Mutations in a minibinder against a YcgL domain-containing protein

An arginine in a loop of the target, a YcgL domain-containing protein from Idiomarinaceae, presents a positive charge to the binder. The site also includes strands bearing tyrosines and aliphatic side chains, and the binder, a 72-residue minibinder, meets it with helices and loops. All structures and effects on binding described here are computed, not measured.

Target sequence: MLVRILRSPKKADTYLYLPLKAEIDELPEVLQGLFTPEQLVTKLSITPERQLARISGVKLLEHLNTEGYYLQVPPPVVSLLRTPE

Starting design and first lead: SMRIVNEFIEKHKRNPPDMLYDVLENEVETGIVPKRDVMGIVEYIENKAKRRGFDPLMMKDIKDAFLRRVFQ

Predicted starting complex, target first:
């Protein structure tokens, strides 16, 4: 499956994965607002065997096939409570 | 080459370091970035992860898995 990754112009480090030919105008209104105007990061070919940094190809394809998108939020920042400054 | 490393950085500098590994892997697969330039870009990504406070254990796992896929 060909997929495109959009970067949010409104929320830092927030990404939306869509099938290449899907339109954002059919998504929940909150997501449309977060990803307008569209900012393309890249296009990827996704197979079940593909490993992405934050998600497996299998799990990503599940999201795309059931919900039509996958929203990736920023990971937790390393807590300063673990390491003294 | 330094030119290819610098072009990757300029094109993708707004993205977080975990996303950059996925972008880089795609650009290796599609021939935009030759394998000989991968480590220069990985150094950039590692420095960015440190500056942005990303979990170093998470980033190490991502980097190691990425390198296994690209060079094996």
């Amino acid at each position: 499956m060909l997929v495109r990754i959009l970067r949010s112009p409104k929320k830092a480090d927030t990404y939306l994965y869509l099938p290449l030919k899907a339109e954002i105008d059919e998504l929940p209104e909150v997501l449309q607002g977060l990803f307008t105007p569209e900012q393309l990061v890249t296009k990827l070919s996704i197979t079940p065997e593909r490993q992405l940094a934050r998600i497996s190809g299998v799990k990503l394809l599940e999201h795309l096939n059931t919900e039509g998108y996958y929203l990736q939020v920023p990971p937790p920042v390393v807590s300063l409570l673990r390491t003294p400054e | 080459s330094m030119r290819i490393v610098n072009e990757f950085i300029e094109k993708h500098k707004r993205n977080p370091p975990d996303m950059l590994y996925d972008v880089l892997e795609n650009e290796v697969e599609t021939g935009i970035v030759p394998k000989r330039d991968v480590m220069g870009i990985v150094e950039y990504i590692e420095n960015k992860a440190k500056r942005r406070g990303f979990d170093p254990l998470m980033m190490k796992d991502i980097k190691d898995a990425f390198l296994r896929r690209v060079f094996q």

The first variant, D18N, alters binder Asp18 in helix 2, which lies against target Arg54 and forms a salt bridge with it. The predicted effect is strongly negative, and the binder can no longer be placed reliably. Asparagine is similar in size but neutral, so the charge probably matters.

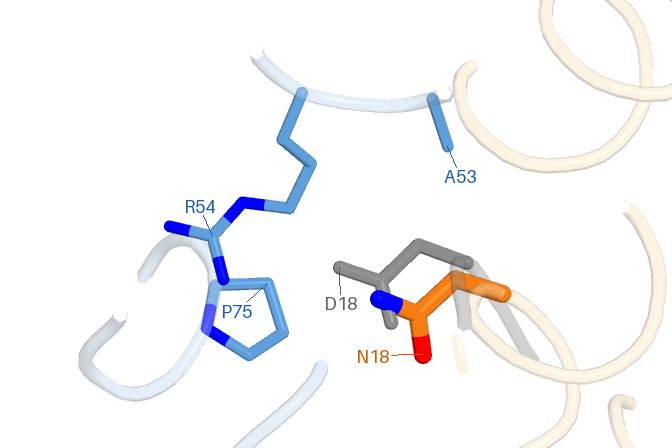
D18N near target Ala53, Arg54 and Pro75, with the old side chain gray, the new one orange and target residues blue. The close-ups each come from a single predicted structure, whose polar contacts are dashed; the discussion ignores those that don't recur across predictions.

N15A shortens binder Asn15, a loop residue that hydrogen-bonds to target Tyr15 and touches Val41. By the model, this variant is more likely to bind, and it becomes the current lead. Alanine only grazes Val41, and contacts elsewhere rearrange without clearly explaining the gain.

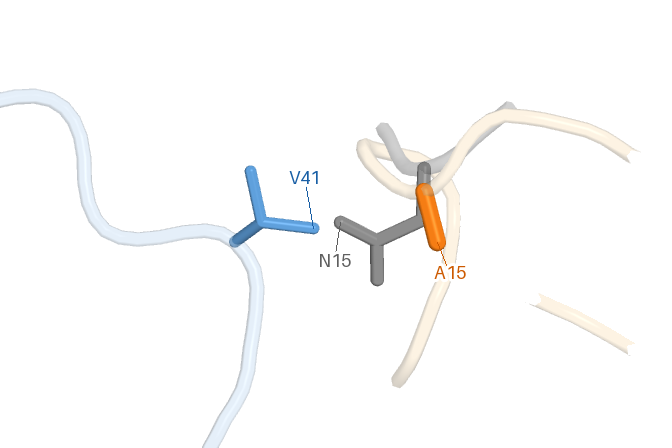
N15A beside target Val41, with the old binder laid onto the new pose.

R14K+P16N changes binder Arg14, which touches target Val41 and bonds to the Leu40 backbone, and binder Pro16, which rests on target Tyr15. The predicted effect is negative. The new asparagine hydrogen-bonds to target Asp13 and Tyr15, but the lysine sits near target Arg7. Repulsion may contribute, though neither mutation is tested alone.

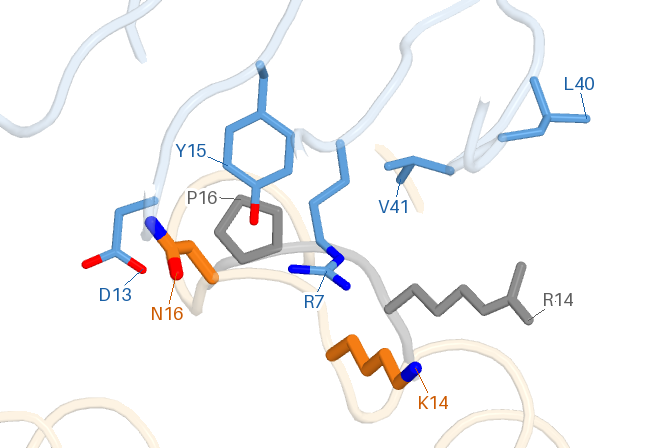
R14K+P16N with target Arg7, Asp13, Tyr15, Leu40 and Val41.

P16S+M58F+A65G replaces binder Pro16, on target Tyr15, and two residues of binder helix 4: Met58, on target Pro75, and Ala65, which has no stable contact. A large positive effect is predicted, making this the current lead. The pose shifts, and serine touches target Asp13 and hydrogen-bonds to Tyr15 through both backbone and side chain. Phenylalanine meets target Arg54 and Pro75, while glycine gains no partner. Serine's bonds plausibly help, but the credit cannot be assigned.

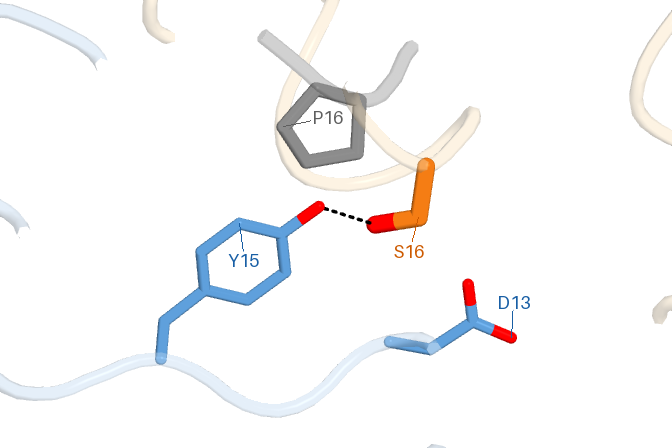
P16S with target Asp13 and Tyr15.

In P56F+F58D+R69W, the binder gives up Pro56, which grazes target Val78, Phe58, on target Arg54 and Pro75, and Arg69, on target Gln51. The predicted effect is about neutral, so the lead stands. Aspartate forms a salt bridge with target Arg54, while neither new aromatic residue holds a contact. Gains and losses may cancel.

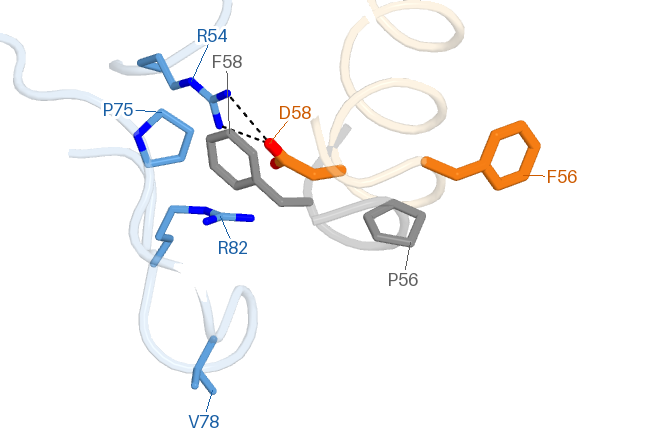
F58D and P56F with target Arg54, Pro75, Val78 and Arg82.

R52W+R69Y replaces binder Arg52 in helix 3, salt-bridged to target Asp13, and binder Arg69, against target Gln51. The model finds this variant far less likely to bind and yields no dependable pose. Because position 69 accepts an aromatic residue in the preceding variant, the change at 52 is the likelier cause.

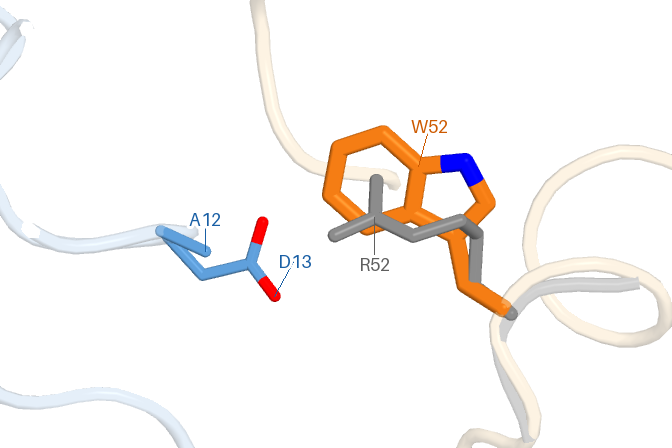
R52W near target Ala12 and Asp13, with the variant laid onto the earlier design's pose.

F58V removes the binder ring lying against target Arg54 and Pro75. Predicted binding is essentially unchanged. Valine only brushes Pro75, which suggests that the ring's packing is dispensable.

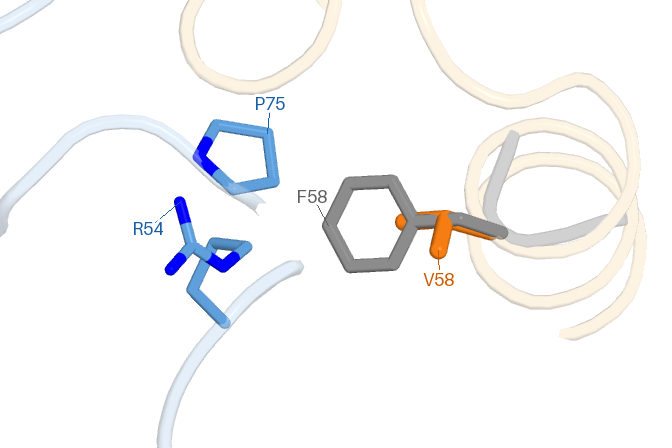
F58V with target Arg54 and Pro75.

R14D reverses the charge of binder Arg14, which in the current lead lies against the similarly charged target Arg7. The predicted effect is neutral. Aspartate still touches Arg7, and the binder gains contacts with target Pro76 elsewhere, so the like-charge pairing apparently costs little.

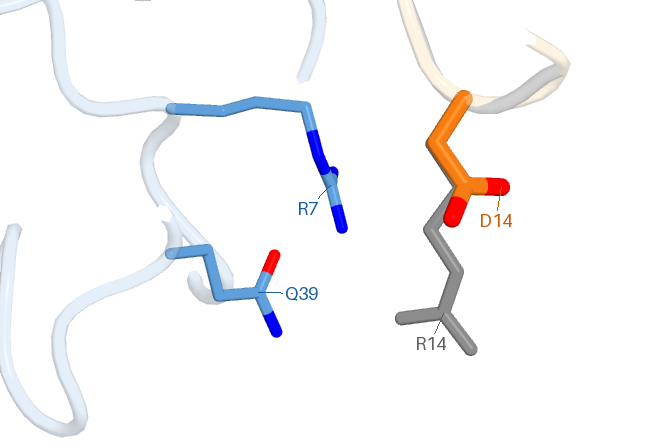
R14D with target Arg7 and Gln39.

E29H alters binder Glu29 in helix 2, the salt-bridge partner of target Arg50. By the model, binding is about as likely as before. Histidine makes no lasting contact, so either the bridge is minor or new contacts with target Pro75 and Pro76 compensate.

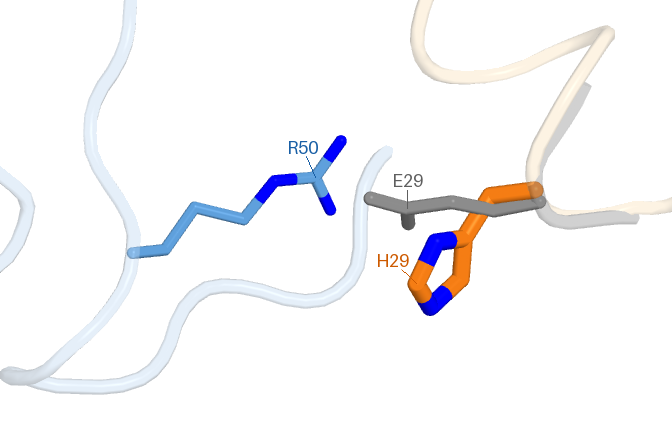
E29H with target Arg50.

A15N+F58E changes binder Ala15, now grazing target Tyr15, and binder Phe58, on target Arg54 and Pro75. The predicted effect is positive, and both mutations pass into the current lead. The restored asparagine hydrogen-bonds to target Tyr15 and lies against it and Val41, while glutamate forms a salt bridge with target Arg54. Either could help, although alanine was favored at 15 in the starting background.

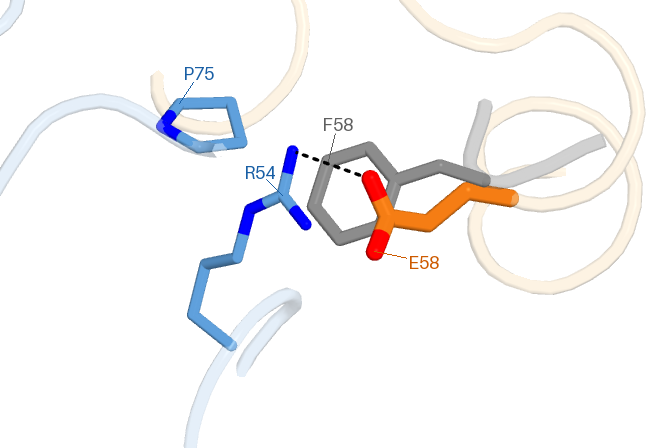
F58E with target Arg54 and Pro75.

R14N neutralizes binder Arg14, still next to target Arg7. The model shows no appreciable change. Asparagine makes only glancing contact with target Arg7 and Tyr15, consistent with a position that contributes little.

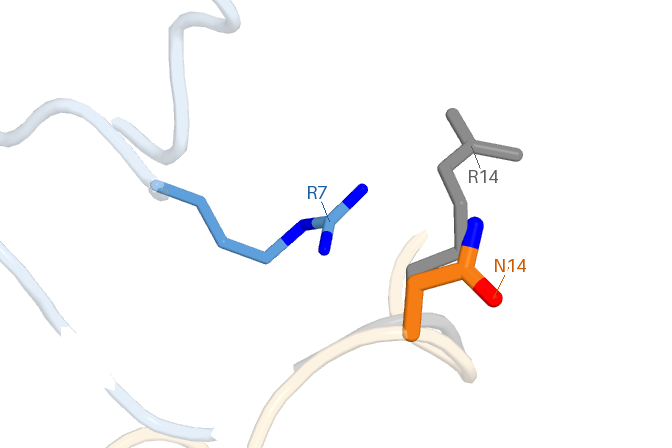
R14N with target Arg7.

D18E+N26F+E29D acts along binder helix 2. There, Asp18 and Glu29 pair with target Arg54 and Arg50, and binder Asn26 hydrogen-bonds to target Thr42 and the Lys43 backbone while touching Leu44. The predicted effect is strongly negative. Both salt bridges survive, but phenylalanine keeps only the Leu44 contact. Its missing hydrogen bonds are a likely cause, though the longer acid at 18 may also disturb the fit.

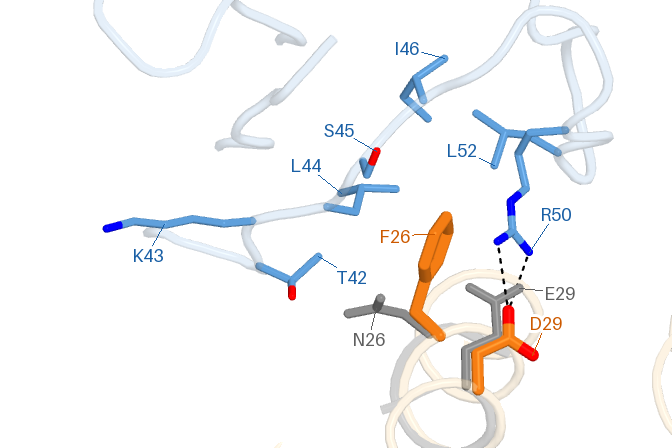
N26F and E29D with target Thr42, Lys43, Leu44, Ser45, Ile46, Arg50 and Leu52.

N15P+D18N+F54W replaces binder Asn15, on target Tyr15 and Val41, binder Asp18, paired with target Arg54, and binder Phe54, on target Pro75. Binding becomes far less likely, by the model. Proline loses the bond to Tyr15, asparagine trades the salt bridge for hydrogen bonds to target Arg54 and Gln72, and tryptophan adds contacts with target Asp13 and Arg54. Given the result for D18N alone, the lost charge is the main suspect.

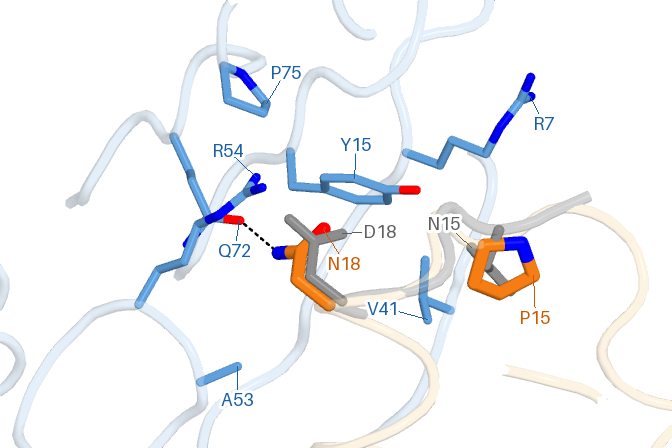
D18N and N15P with target Arg7, Tyr15, Val41, Ala53, Arg54, Gln72 and Pro75.

I62M lengthens binder Ile62, which rests on target Ala53 from helix 4. The predicted effect is neutral. Methionine keeps that contact and reaches target Arg54, but binder Glu58 loses its packing there, perhaps an even trade.

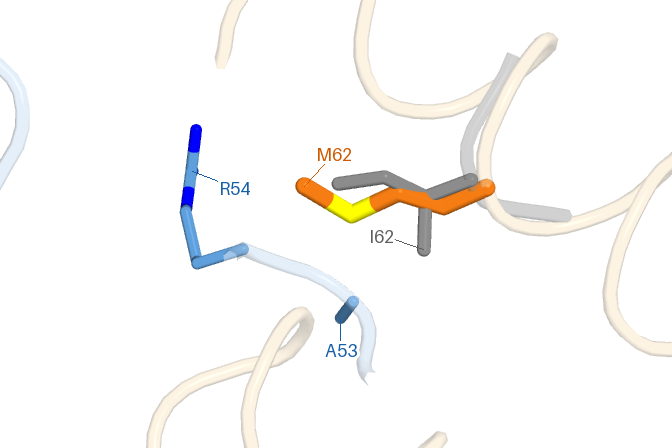
I62M with target Ala53 and Arg54.

R14L puts a hydrophobic side chain in place of binder Arg14, beside target Arg7. The variant is about as likely to bind as the current lead, by the model. Leucine also lies against Arg7, again suggesting that charge matters little here.

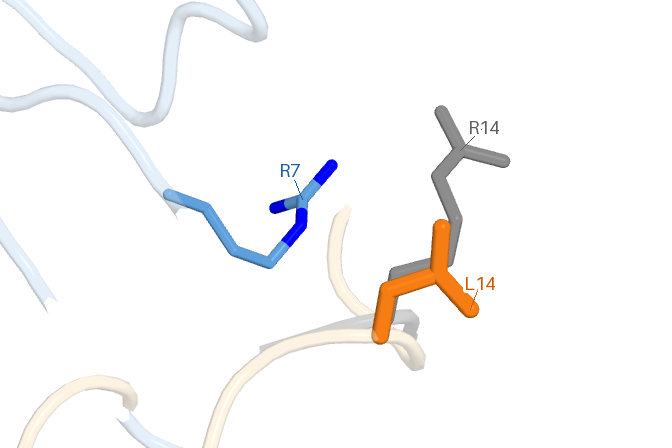
R14L with target Arg7.

E58M returns binder Glu58, salt-bridged to target Arg54, to the starting residue. Predicted binding holds level. Methionine contacts target Pro75, and binder Gly53 gains a backbone hydrogen bond with target Val78, which together may offset the lost bridge.

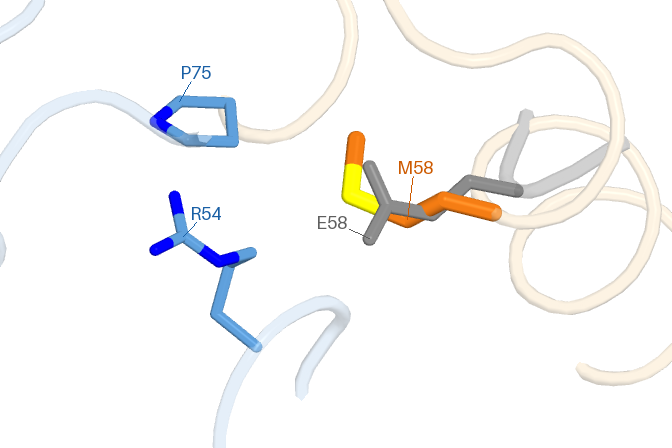
E58M with target Arg54 and Pro75.

S16W+F54H changes binder Ser16, which touches target Asp13 and bonds to Tyr15, and binder Phe54, on target Pro75. A large negative effect is predicted. Tryptophan keeps the backbone bond to Tyr15 and reaches target Pro74 but loses the side-chain bond, while histidine finds no stable partner. Bulk at 16, lost packing at 54, or both could be responsible.

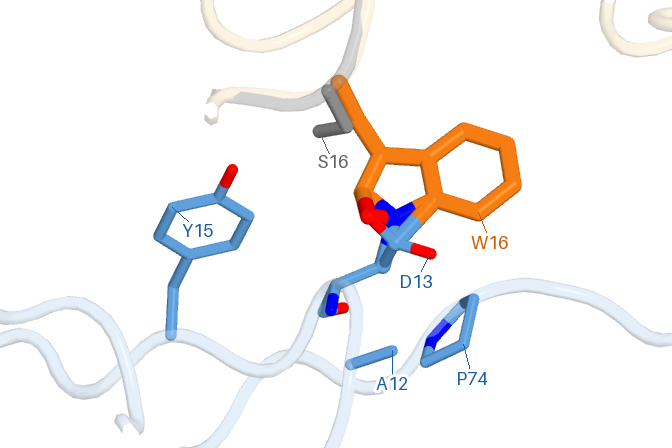
S16W with target Ala12, Asp13, Tyr15 and Pro74.

The best design is the lead produced by A15N+F58E. It differs from the start by P16S+M58E+A65G and is far more likely to bind, by the model, with a confidently predicted interface.

Final sequence: SMRIVNEFIEKHKRNSPDMLYDVLENEVETGIVPKRDVMGIVEYIENKAKRRGFDPLEMKDIKDGFLRRVFQ

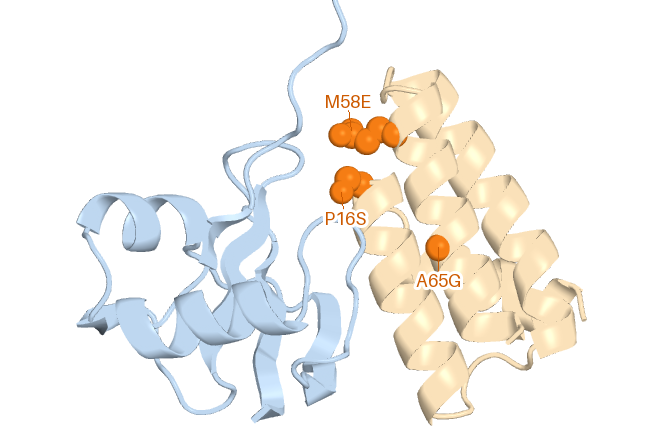
The final complex, with the target pale blue, the binder pale orange and side chains that differ from the start as orange spheres.

The predictions most clearly favor aspartate at binder position 18, facing target Arg54. Evidence from combined mutations also favors binder Arg52 opposite target Asp13, a small hydrogen-bonding Ser16 at target Tyr15, a polar Asn26 at target Thr42 and Lys43, and a hydrophobic Phe54 on target Pro75. Binder Met19 covers target Ile5, Tyr15, Tyr17 and Val41, and binder Asp22 bonds to the target Ala53 backbone, but neither is tested by mutation.

Binder positions 14 and 58 accept varied chemistry, 29 tolerates histidine and 62 methionine, and the preference at 15 may depend on the surrounding sequence. The predictions argue against neutralizing position 18 and, less certainly, against putting large aromatic residues in place of the polar side chains at 16, 26 and 52.